A binder for the FAD assembly factor SdhE from Geovibrionaceae faces a mixed chemical problem. The site spans helices and loops where aromatic and other nonpolar groups lie among acidic and basic side chains. Covering the nonpolar patches is favorable, but any polar group buried alongside them needs a partner to replace the water it loses. All structures and binding effects described here are computed, and none is measured.

Target sequence: MDKIEMLKKKAIFQAARRAMLENEIFLREYVTNFLPESYGEEELVRLNVLLEKIFDNDLFDVVMGNKMPEQFEGLYDLDLLQDISAFAWKHRELIKERDNKKL

Starting minibinder: MEVRKTVGDFDYLFRAIAKGNEVTHTAVVTNKEGKTRTYQMRLRISPSEMKAAFRRMQNNVIIMVQRGEDNFDLFPDQ

Structure prediction before any mutation:
Amino acid sequence: MDKIEMLKKKAIFQAARRAMLENEIFLREYVTNFLPESYGEEELVRLNVLLEKIFDNDLFDVVMGNKMPEQFEGLYDLDLLQDISAFAWKHRELIKERDNKKL
Amino acid sequence: MEVRKTVGDFDYLFRAIAKGNEVTHTAVVTNKEGKTRTYQMRLRISPSEMKAAFRRMQNNVIIMVQRGEDNFDLFPDQ
Repeated sequence: MDKIEMLKKKAIFQAARRAMLENEIFLREYVTNFLPESYGEEELVRLNVLLEKIFDNDLFDVVMGNKMPEQFEGLYDLDLLQDISAFAWKHRELIKERDNKKL
Repeated sequence: MEVRKTVGDFDYLFRAIAKGNEVTHTAVVTNKEGKTRTYQMRLRISPSEMKAAFRRMQNNVIIMVQRGEDNFDLFPDQ
């Protein structure tokens, strides 16, 4: 198995083990199917560090749109967190659209 | 706080290290061959919720490992 594939599978494993269900739902989908194509070995190493370091509460605030990634500048890898936020925003819109149709 | 469990073919060492409202959960899972995997997750929670959160983490790790979602060949040993 090459290094990139191993790093992706490690990140998927960390994404599947969150304290908050919303973080698991968004992060597992993101890491599995929607990582930027520009992510190579360096970006994947940084991503795994972020997933191990970030408090799940902070990740939740970004994923749910309660806080912008820029509020965590200097604490976490901002570029990676911005990419997560962009994905979560798009996914959240799809859920809202579905819920409106049910009403 | 530290808990050891054996479920099926796997041994588990769970730890929770708390500082005020911050907790780091770790789990070390060991298979029959002695290969290990380590999980880490960090949370901010109230002290009154820490025991329940630790039990939830333990149960979630056990469920995931027992379902075969932890591929020991994919991670470097800790």

At the start, the binder's fourth strand lies along target residues 52 to 58, while its helix and a later loop reach target Phe13. Each round makes substitutions in the best design so far, called the parent.

## Round 1

Are Arg44 to Phe and Met57 to Trp predicted to strengthen the binder's hold on the target? No, predicted binding gets weaker, and the parent stays.

Arg44, on the fourth strand, rests against target Phe55, hydrogen-bonds through its backbone to target Asn57 and forms a salt bridge with target Asp58. Met57, in the binder's helix, has no consistent contact. The variant cannot be placed reliably, so the missing charge and the added bulk are only possible causes.

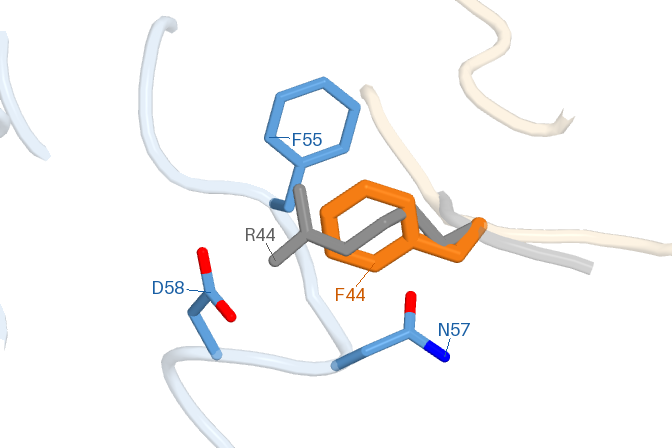
Arg44 to Phe, with the old side chain gray, the new one orange, and target Phe55, Asn57 and Asp58 blue. These views use one predicted model apiece and draw its polar contacts as dashes; the description keeps to bonds found in a majority of the models.

## Round 2

Does a variant with Asp11 to Thr, Met64 to Lys and Phe75 to Leu gain or lose affinity? It gains predicted affinity and becomes the parent.

The binder shifts on the target. Helix position 64 leaves target Phe13 and Arg17 to graze Ala16, Arg18 and Glu24, while loop position 75 trades target Lys10 and Phe13 for faint contact with Ala16 and Arg28. Position 11, on the second strand, stays out of contact. Lysine may suit the acidic Glu24, but its share of the gain is unknown.

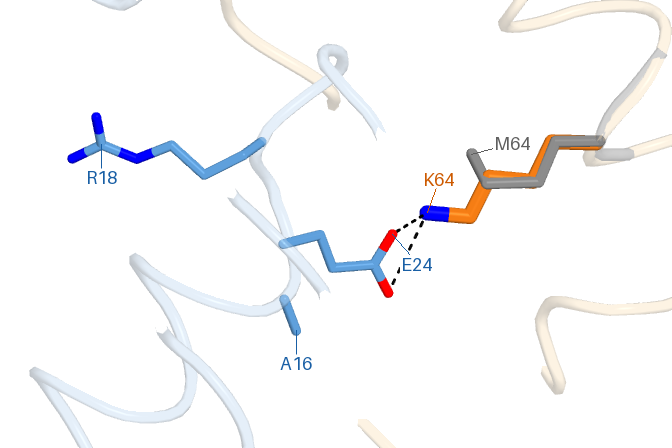
Met64 to Lys near target Ala16, Arg18 and Glu24, with the old binder laid onto the new pose.

## Round 3

Say we engineer Leu43 to Asp and Met57 to Val into the binder: gain, loss or no real change? A large predicted loss, so neither is kept.

In the parent, strand residue Leu43 lies against target Asn57, and Met57 now meets target Ala19. No dependable bound arrangement emerges for the variant. Plausibly, aspartate is costly near target Asp56 and Asp58, and valine fits Ala19 less well than flexible methionine.

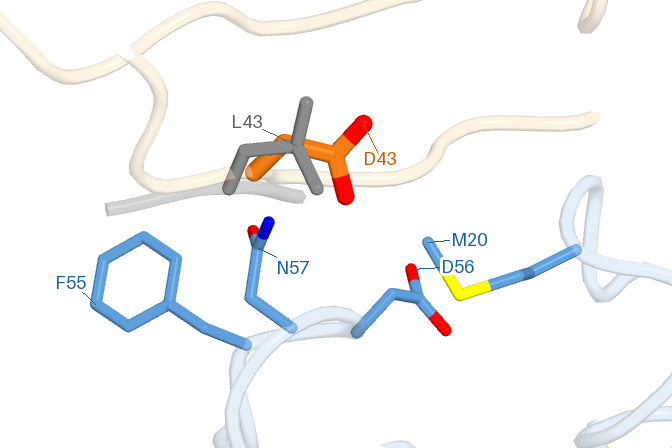
Leu43 to Asp beside target Met20, Phe55, Asp56 and Asn57.

## Round 4

Relative to the parent, would Arg42 to His with Leu43 to Met be expected to raise or lower binding? Lower it, most likely, and the parent stands.

On the fourth strand, His42 keeps the contact with target Phe55 and the backbone hydrogen bonds to target Asp56, but loses arginine's bond to the target's Lys53 backbone. Met43 still meets target Asn57. The contacts do not establish whether that lost bond matters or whether the new side chains simply fit less well.

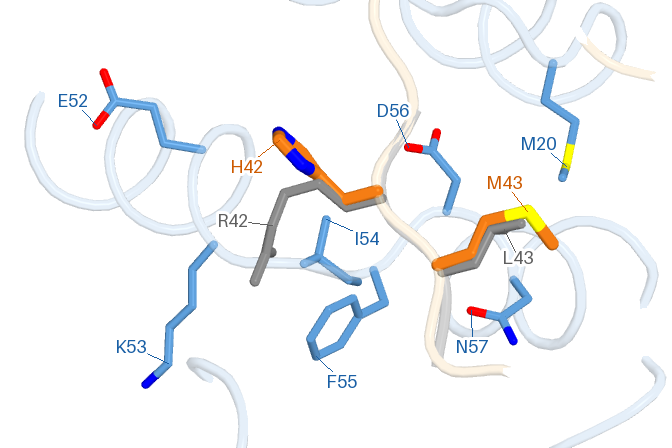
Arg42 to His and Leu43 to Met beside target Lys53, Phe55, Asp56 and Asn57.

## Round 5

Is binding gained or reduced with Lys51 to Arg, Ala53 to Ser and Leu75 to Asp? Gained, by prediction, and all three carry forward.

Binder helix positions 51 and 53 have no lasting contact before or after, and Asp75 gives up leucine's light touch on target Ala16 and Arg28. A negative charge might suit the nearby target arginines, but no direct contact explains the gain.

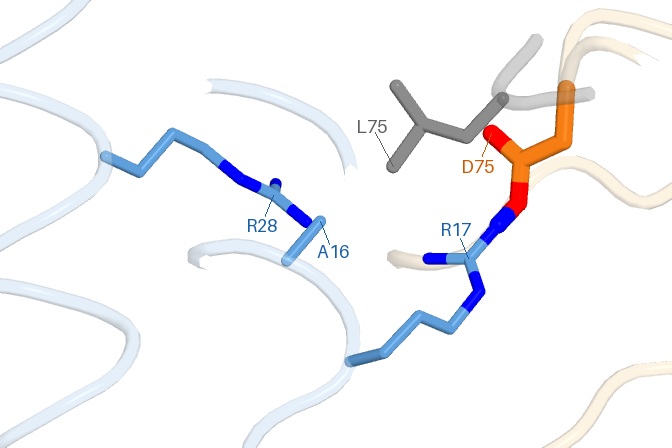
Leu75 to Asp with target Ala16, Arg17 and Arg28.

## Round 6

What happens to binding if we go with Arg37 to His and Met57 to Tyr? It is predicted to get much weaker, and both are dropped.

On the fourth strand, His37 removes a positive charge close to target Arg17 and only brushes that residue and target Phe13 and Ala16. Tyr57 still meets target Ala19. Binder Gln40 loses its backbone pairing with Ala19 and gains a bond to Arg17, while target Arg28 trades a salt bridge from binder Asp70 for a hydrogen bond from binder Asn71. The larger ring may be displacing the strand.

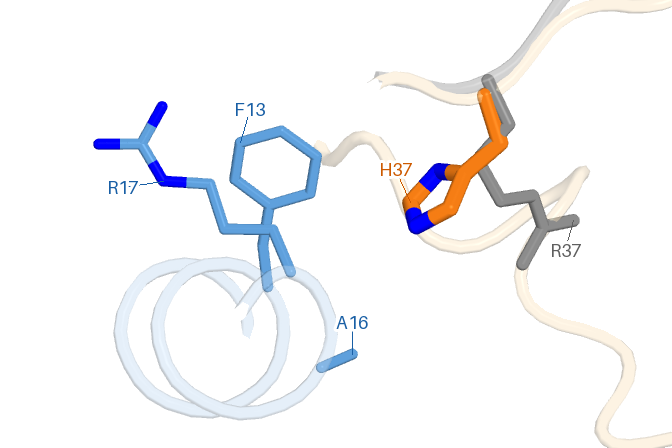
Arg37 to His near target Phe13, Ala16 and Arg17.

## Round 7

Do Ser53 to Ala and Lys64 to Met tighten the binder's grip? No, modelled binding weakens, so the parent remains.

Binder position 53 is out of contact either way. Lys64 hydrogen-bonds to the target's Arg18 backbone and forms a salt bridge with target Glu24. Methionine instead lies against target Ala19 and Leu21, and binder Asp70 loses its bridge to target Arg28. Nonpolar packing seems a poor replacement for lysine's polar contacts.

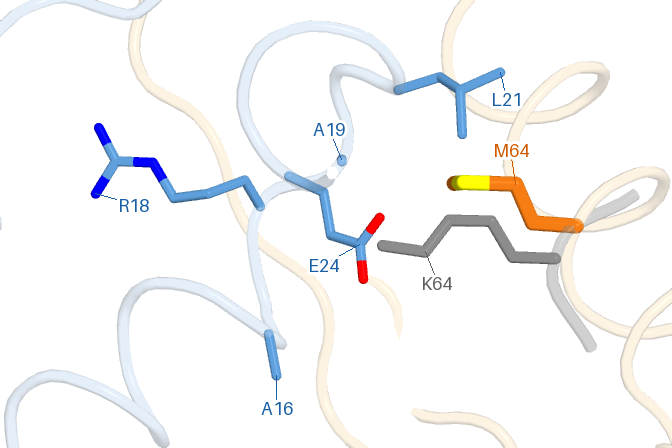
Lys64 to Met among target Arg18, Ala19, Leu21 and Glu24.

## Round 8

Compared with the parent, does Lys64 to Val with Pro76 to Asp gain or lose affinity? It loses computed affinity and is set aside.

Short, uncharged Val64 merely skims target Leu21, giving up the bonds to target Arg18 and Glu24. In the loop, Asp76 loses proline's packing against target Lys9 and Phe13, and the binder's Asp70 bridge again disappears. Either substitution could account for the decline.

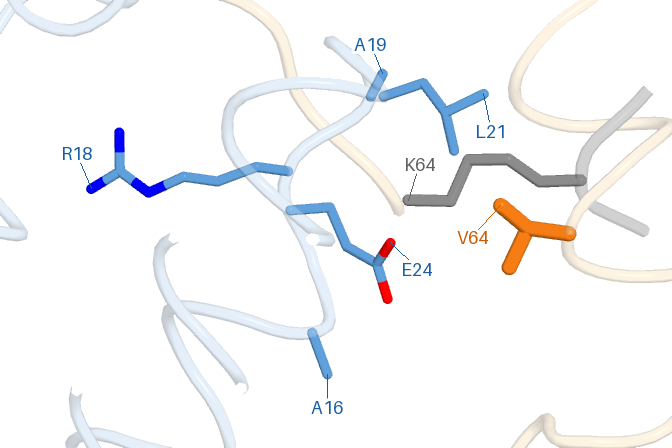
Lys64 to Val near target Arg18, Leu21 and Glu24.

## Round 9

Suppose the binder carries Thr38 to Ile, Leu43 to Phe and Arg44 to Lys: gain, loss or no real change? A large loss in predicted binding, leaving the parent in place.

All three sit on the fourth strand, where Thr38 grazes target Arg17, Leu43 meets target Asn57 and Arg44 bridges to target Asp58. The variant's placement is too uncertain to give contacts. Phenylalanine may crowd the interface, and lysine keeps the charge without arginine's flat hydrogen-bonding group.

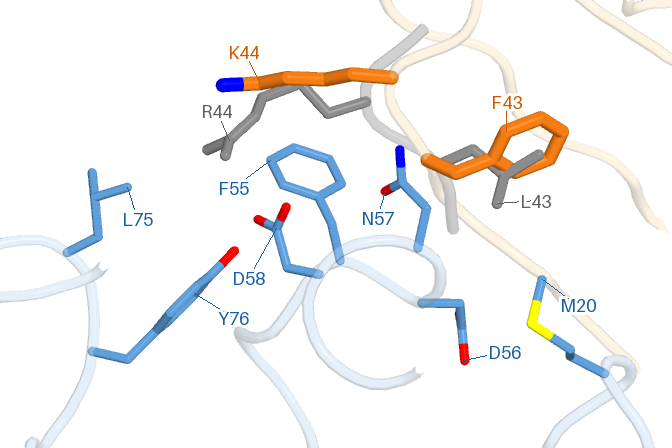
Arg44 to Lys and Leu43 to Phe with target Phe55, Asn57, Asp58 and Tyr76.

## Round 10

Would Met41 to Asn, Lys64 to Arg and Asp75 to Ser be expected to raise or lower binding? Lower it, most likely, so none is retained.

Strand residue Met41 nestles against target Ala19, Met20 and Asp56. Asn41 adds bonds to the Ala19 and Met20 backbone but stops packing against Met20. Arg64 keeps the bridge to target Glu24 and adds contacts, while position 75 stays free. Binder Met57 and Asp70 lose their target partners. New hydrogen bonds apparently need not repay lost packing.

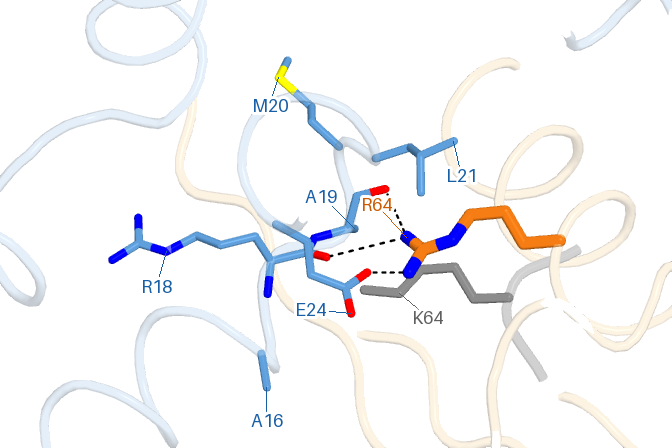
Lys64 to Arg among target Arg18, Ala19, Leu21 and Glu24.

## Round 11

With Gln40 to Ile and Arg42 to Met, is binding gained or reduced? Gained in the prediction, making this the new parent.

Ile40 preserves the strand's backbone pairing with target Arg17 and Ala19 and adds packing against Arg17. Met42 gives up arginine's bonds to the target's Glu52 and Lys53 backbone, yet keeps its contacts with target Phe55 and Asp56. Nonpolar side chains may suit a stretch where the backbone supplies the hydrogen bonds, though neither substitution can be credited alone.

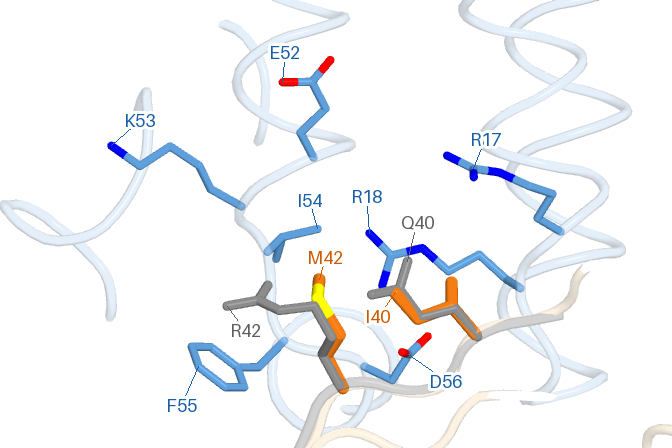
Arg42 to Met and Gln40 to Ile with target Arg17, Glu52, Lys53, Phe55 and Asp56.

## Round 12

What happens with Glu22 to Pro, Ile40 to Val and Asp75 to Lys? Predicted binding falls sharply, and the parent is kept.

Pro22, on the third strand, still meets target Phe55, and Val40 keeps isoleucine's contacts. Lys75 loses a faint contact with target Arg17. Elsewhere, binder Asn60 releases target Ala19, and binder Arg67 and Glu69 release target Lys101. Proline may distort the sheet, or the reversed charge may be repelled by Arg17.

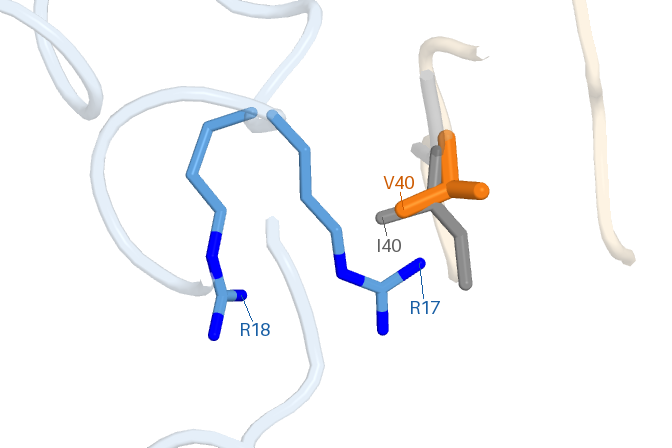
Ile40 to Val beside target Arg17 and Arg18.

## Round 13

Do Met42 to Arg and Lys64 to Leu strengthen the hold on the target? No, computed binding is weaker, and neither carries forward.

Arg42 keeps the strand contacts and regains a bond to the target's Glu52 backbone. Leu64 lies against target Ala19, Leu21 and Glu24, but cannot make lysine's salt bridge to Glu24 or its bond to the target's Ala16 backbone. Binder Glu69 also loses target Lys101. Covering Glu24 without balancing its charge is a plausible cost.

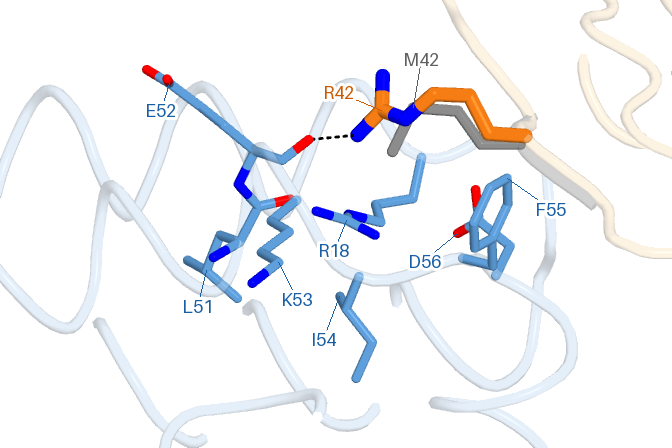
Met42 to Arg near target Glu52, Phe55 and Asp56.

## Round 14

Say we introduce Met41 to Tyr, Met42 to Arg and Arg67 to Glu: gain, loss or no real change? A large predicted loss, so the parent stays.

The variant has no trustworthy bound structure. Tyrosine may be too large for Met41's place among target Ala19, Met20 and Asp56. In the helix, Glu67 would remove a like-charge pairing with target Lys101, but Arg67 also packs against that residue.

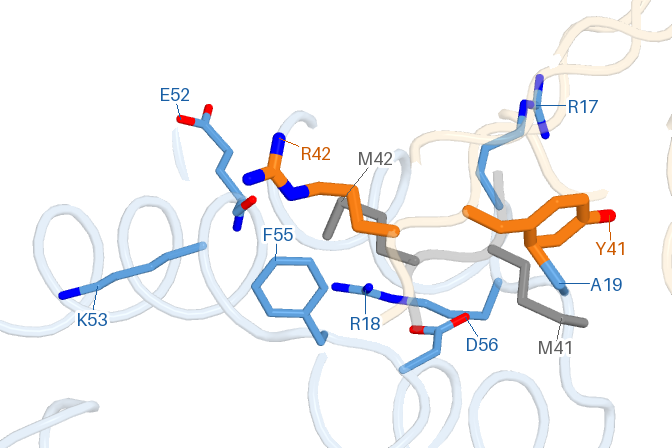
Met42 to Arg and Met41 to Tyr with target Arg18, Ala19, Phe55 and Asp56.

## Round 15

Would Ile45 to Asn with Pro76 to Gln be expected to raise or lower binding? Neither; it would likely stay about the same, and the parent is retained.

Both binder loop positions lose contact, 45 its light touch on target Asn57 and 76 its packing against target Phe13. Binder Arg44 gains packing against target Asp58. The lost contacts appear to be minor or compensated.

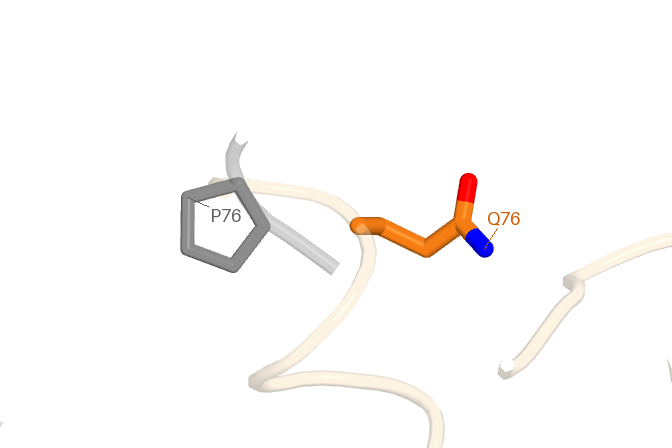
Pro76 to Gln, with the old binder laid onto the new pose and no target residue near enough to draw.

## Round 16

Is binding gained or reduced with Asp70 to Glu and Asn71 to Asp? Gained, as modelled, and both enter the parent.

Neither loop position holds a steady contact before or after. Binder Arg37 gains a bond to the target's Ala16 backbone as binder Lys64 loses one, and binder Asn60 and Glu69 lose their links to target Ala19 and Lys101. These changes do not clearly explain the gain.

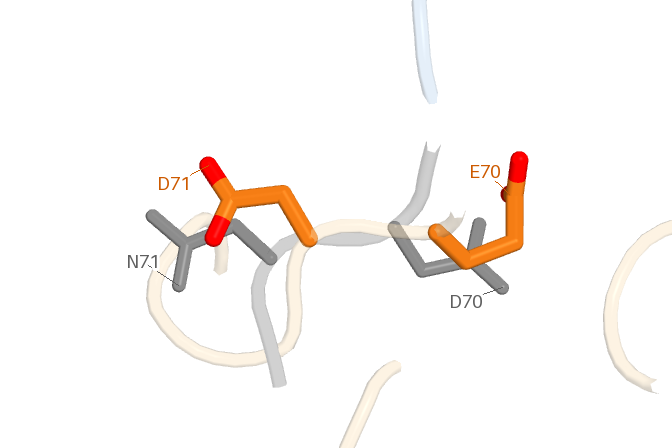
Asp70 to Glu and Asn71 to Asp, with no target residue close enough to show.

## Round 17

What happens to binding if we choose Glu22 to Leu, Met41 to Ser and Met42 to Phe? It is predicted to weaken greatly, and all three are discarded.

In the parent, Glu22 and Met42 both touch target Phe55. The variant cannot be positioned with confidence, but leucine and phenylalanine might crowd that ring, while serine is probably too small to replace Met41's packing.

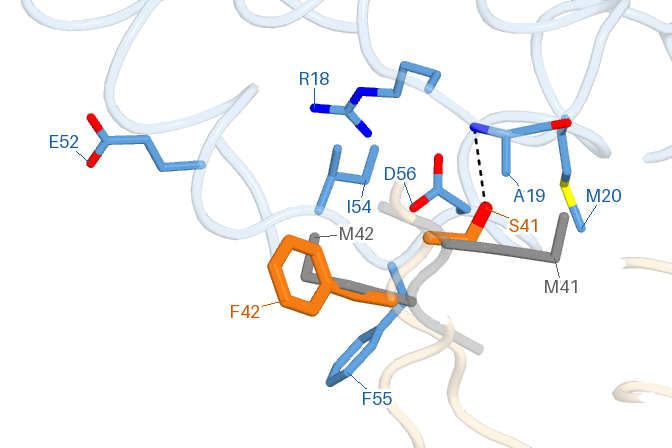
Met42 to Phe and Met41 to Ser with target Ala19, Met20, Phe55 and Asp56.

## Round 18

Do Met41 to Ser, Asp75 to Phe and Pro76 to Asp strengthen binding? No, predicted binding is far weaker, and the parent stands.

Ser41 loses target Met20 and only grazes target Ala19 and Asp56. Binder Asp75 and Pro76 both rest on target Phe13 in this parent, whereas Phe75 scarcely reaches it and Asp76 loses contact. Thinner packing at both patches is a likely cause.

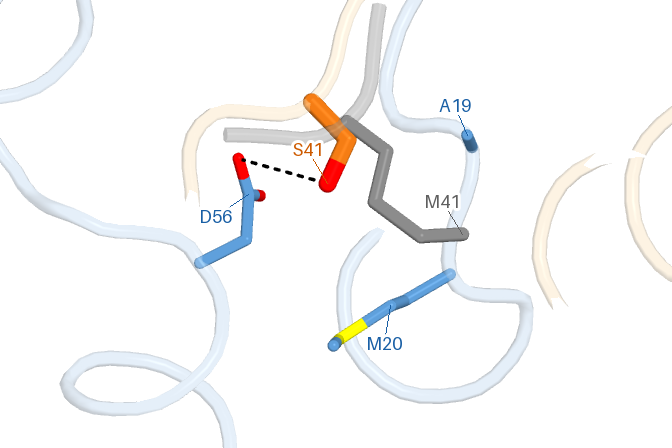
Met41 to Ser beside target Ala19, Met20 and Asp56.

## What the target wants

The best design comes from round 16 and is predicted to bind far better than the start, with a confidently modelled interface. Its new residues are Thr11, Ile40, Met42, Arg51, Ser53, Lys64, Glu70, Asp71 and Asp75.

Its sequence: MEVRKTVGDFTYLFRAIAKGNEVTHTAVVTNKEGKTRTYIMMLRISPSEMRASFRRMQNNVIIKVQRGEEDFDLDPDQ

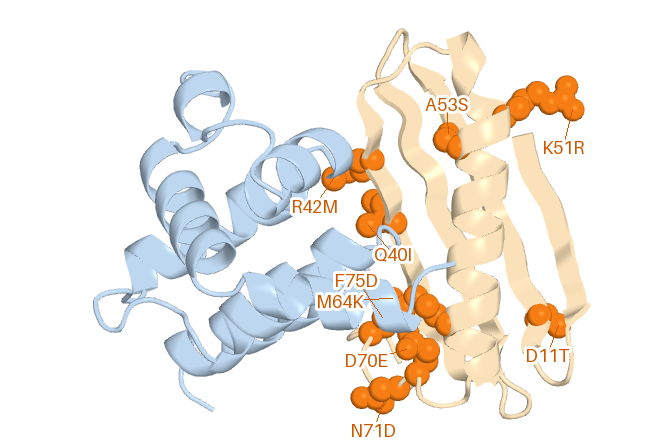
The whole final complex, with the target pale blue, the binder pale orange and side chains that differ from the start as orange spheres.

The predictions favor a binder strand, positions 40 to 44, whose backbone hydrogen-bonds to target Arg17, Ala19, Asp56 and Asn57. They favor medium-sized nonpolar side chains along it: Ile40 against target Arg17, Met41 against target Ala19 and Met20, Met42 against target Phe55 and Leu43 against target Asn57. Around this core, binder Arg44 and Lys64 supply positive charge for target Asp58 and Glu24, binder Met57 covers target Ala19, and binder residues 74 to 76 rest on target Phe13.

Because the substitutions come in groups, single-position preferences remain inferences. On that basis, the predictions favor avoiding small polar or bulky aromatic residues at binder position 41, acidic or aromatic ones at 43, proline in the third strand, and replacement of Arg44, Met57 or Lys64.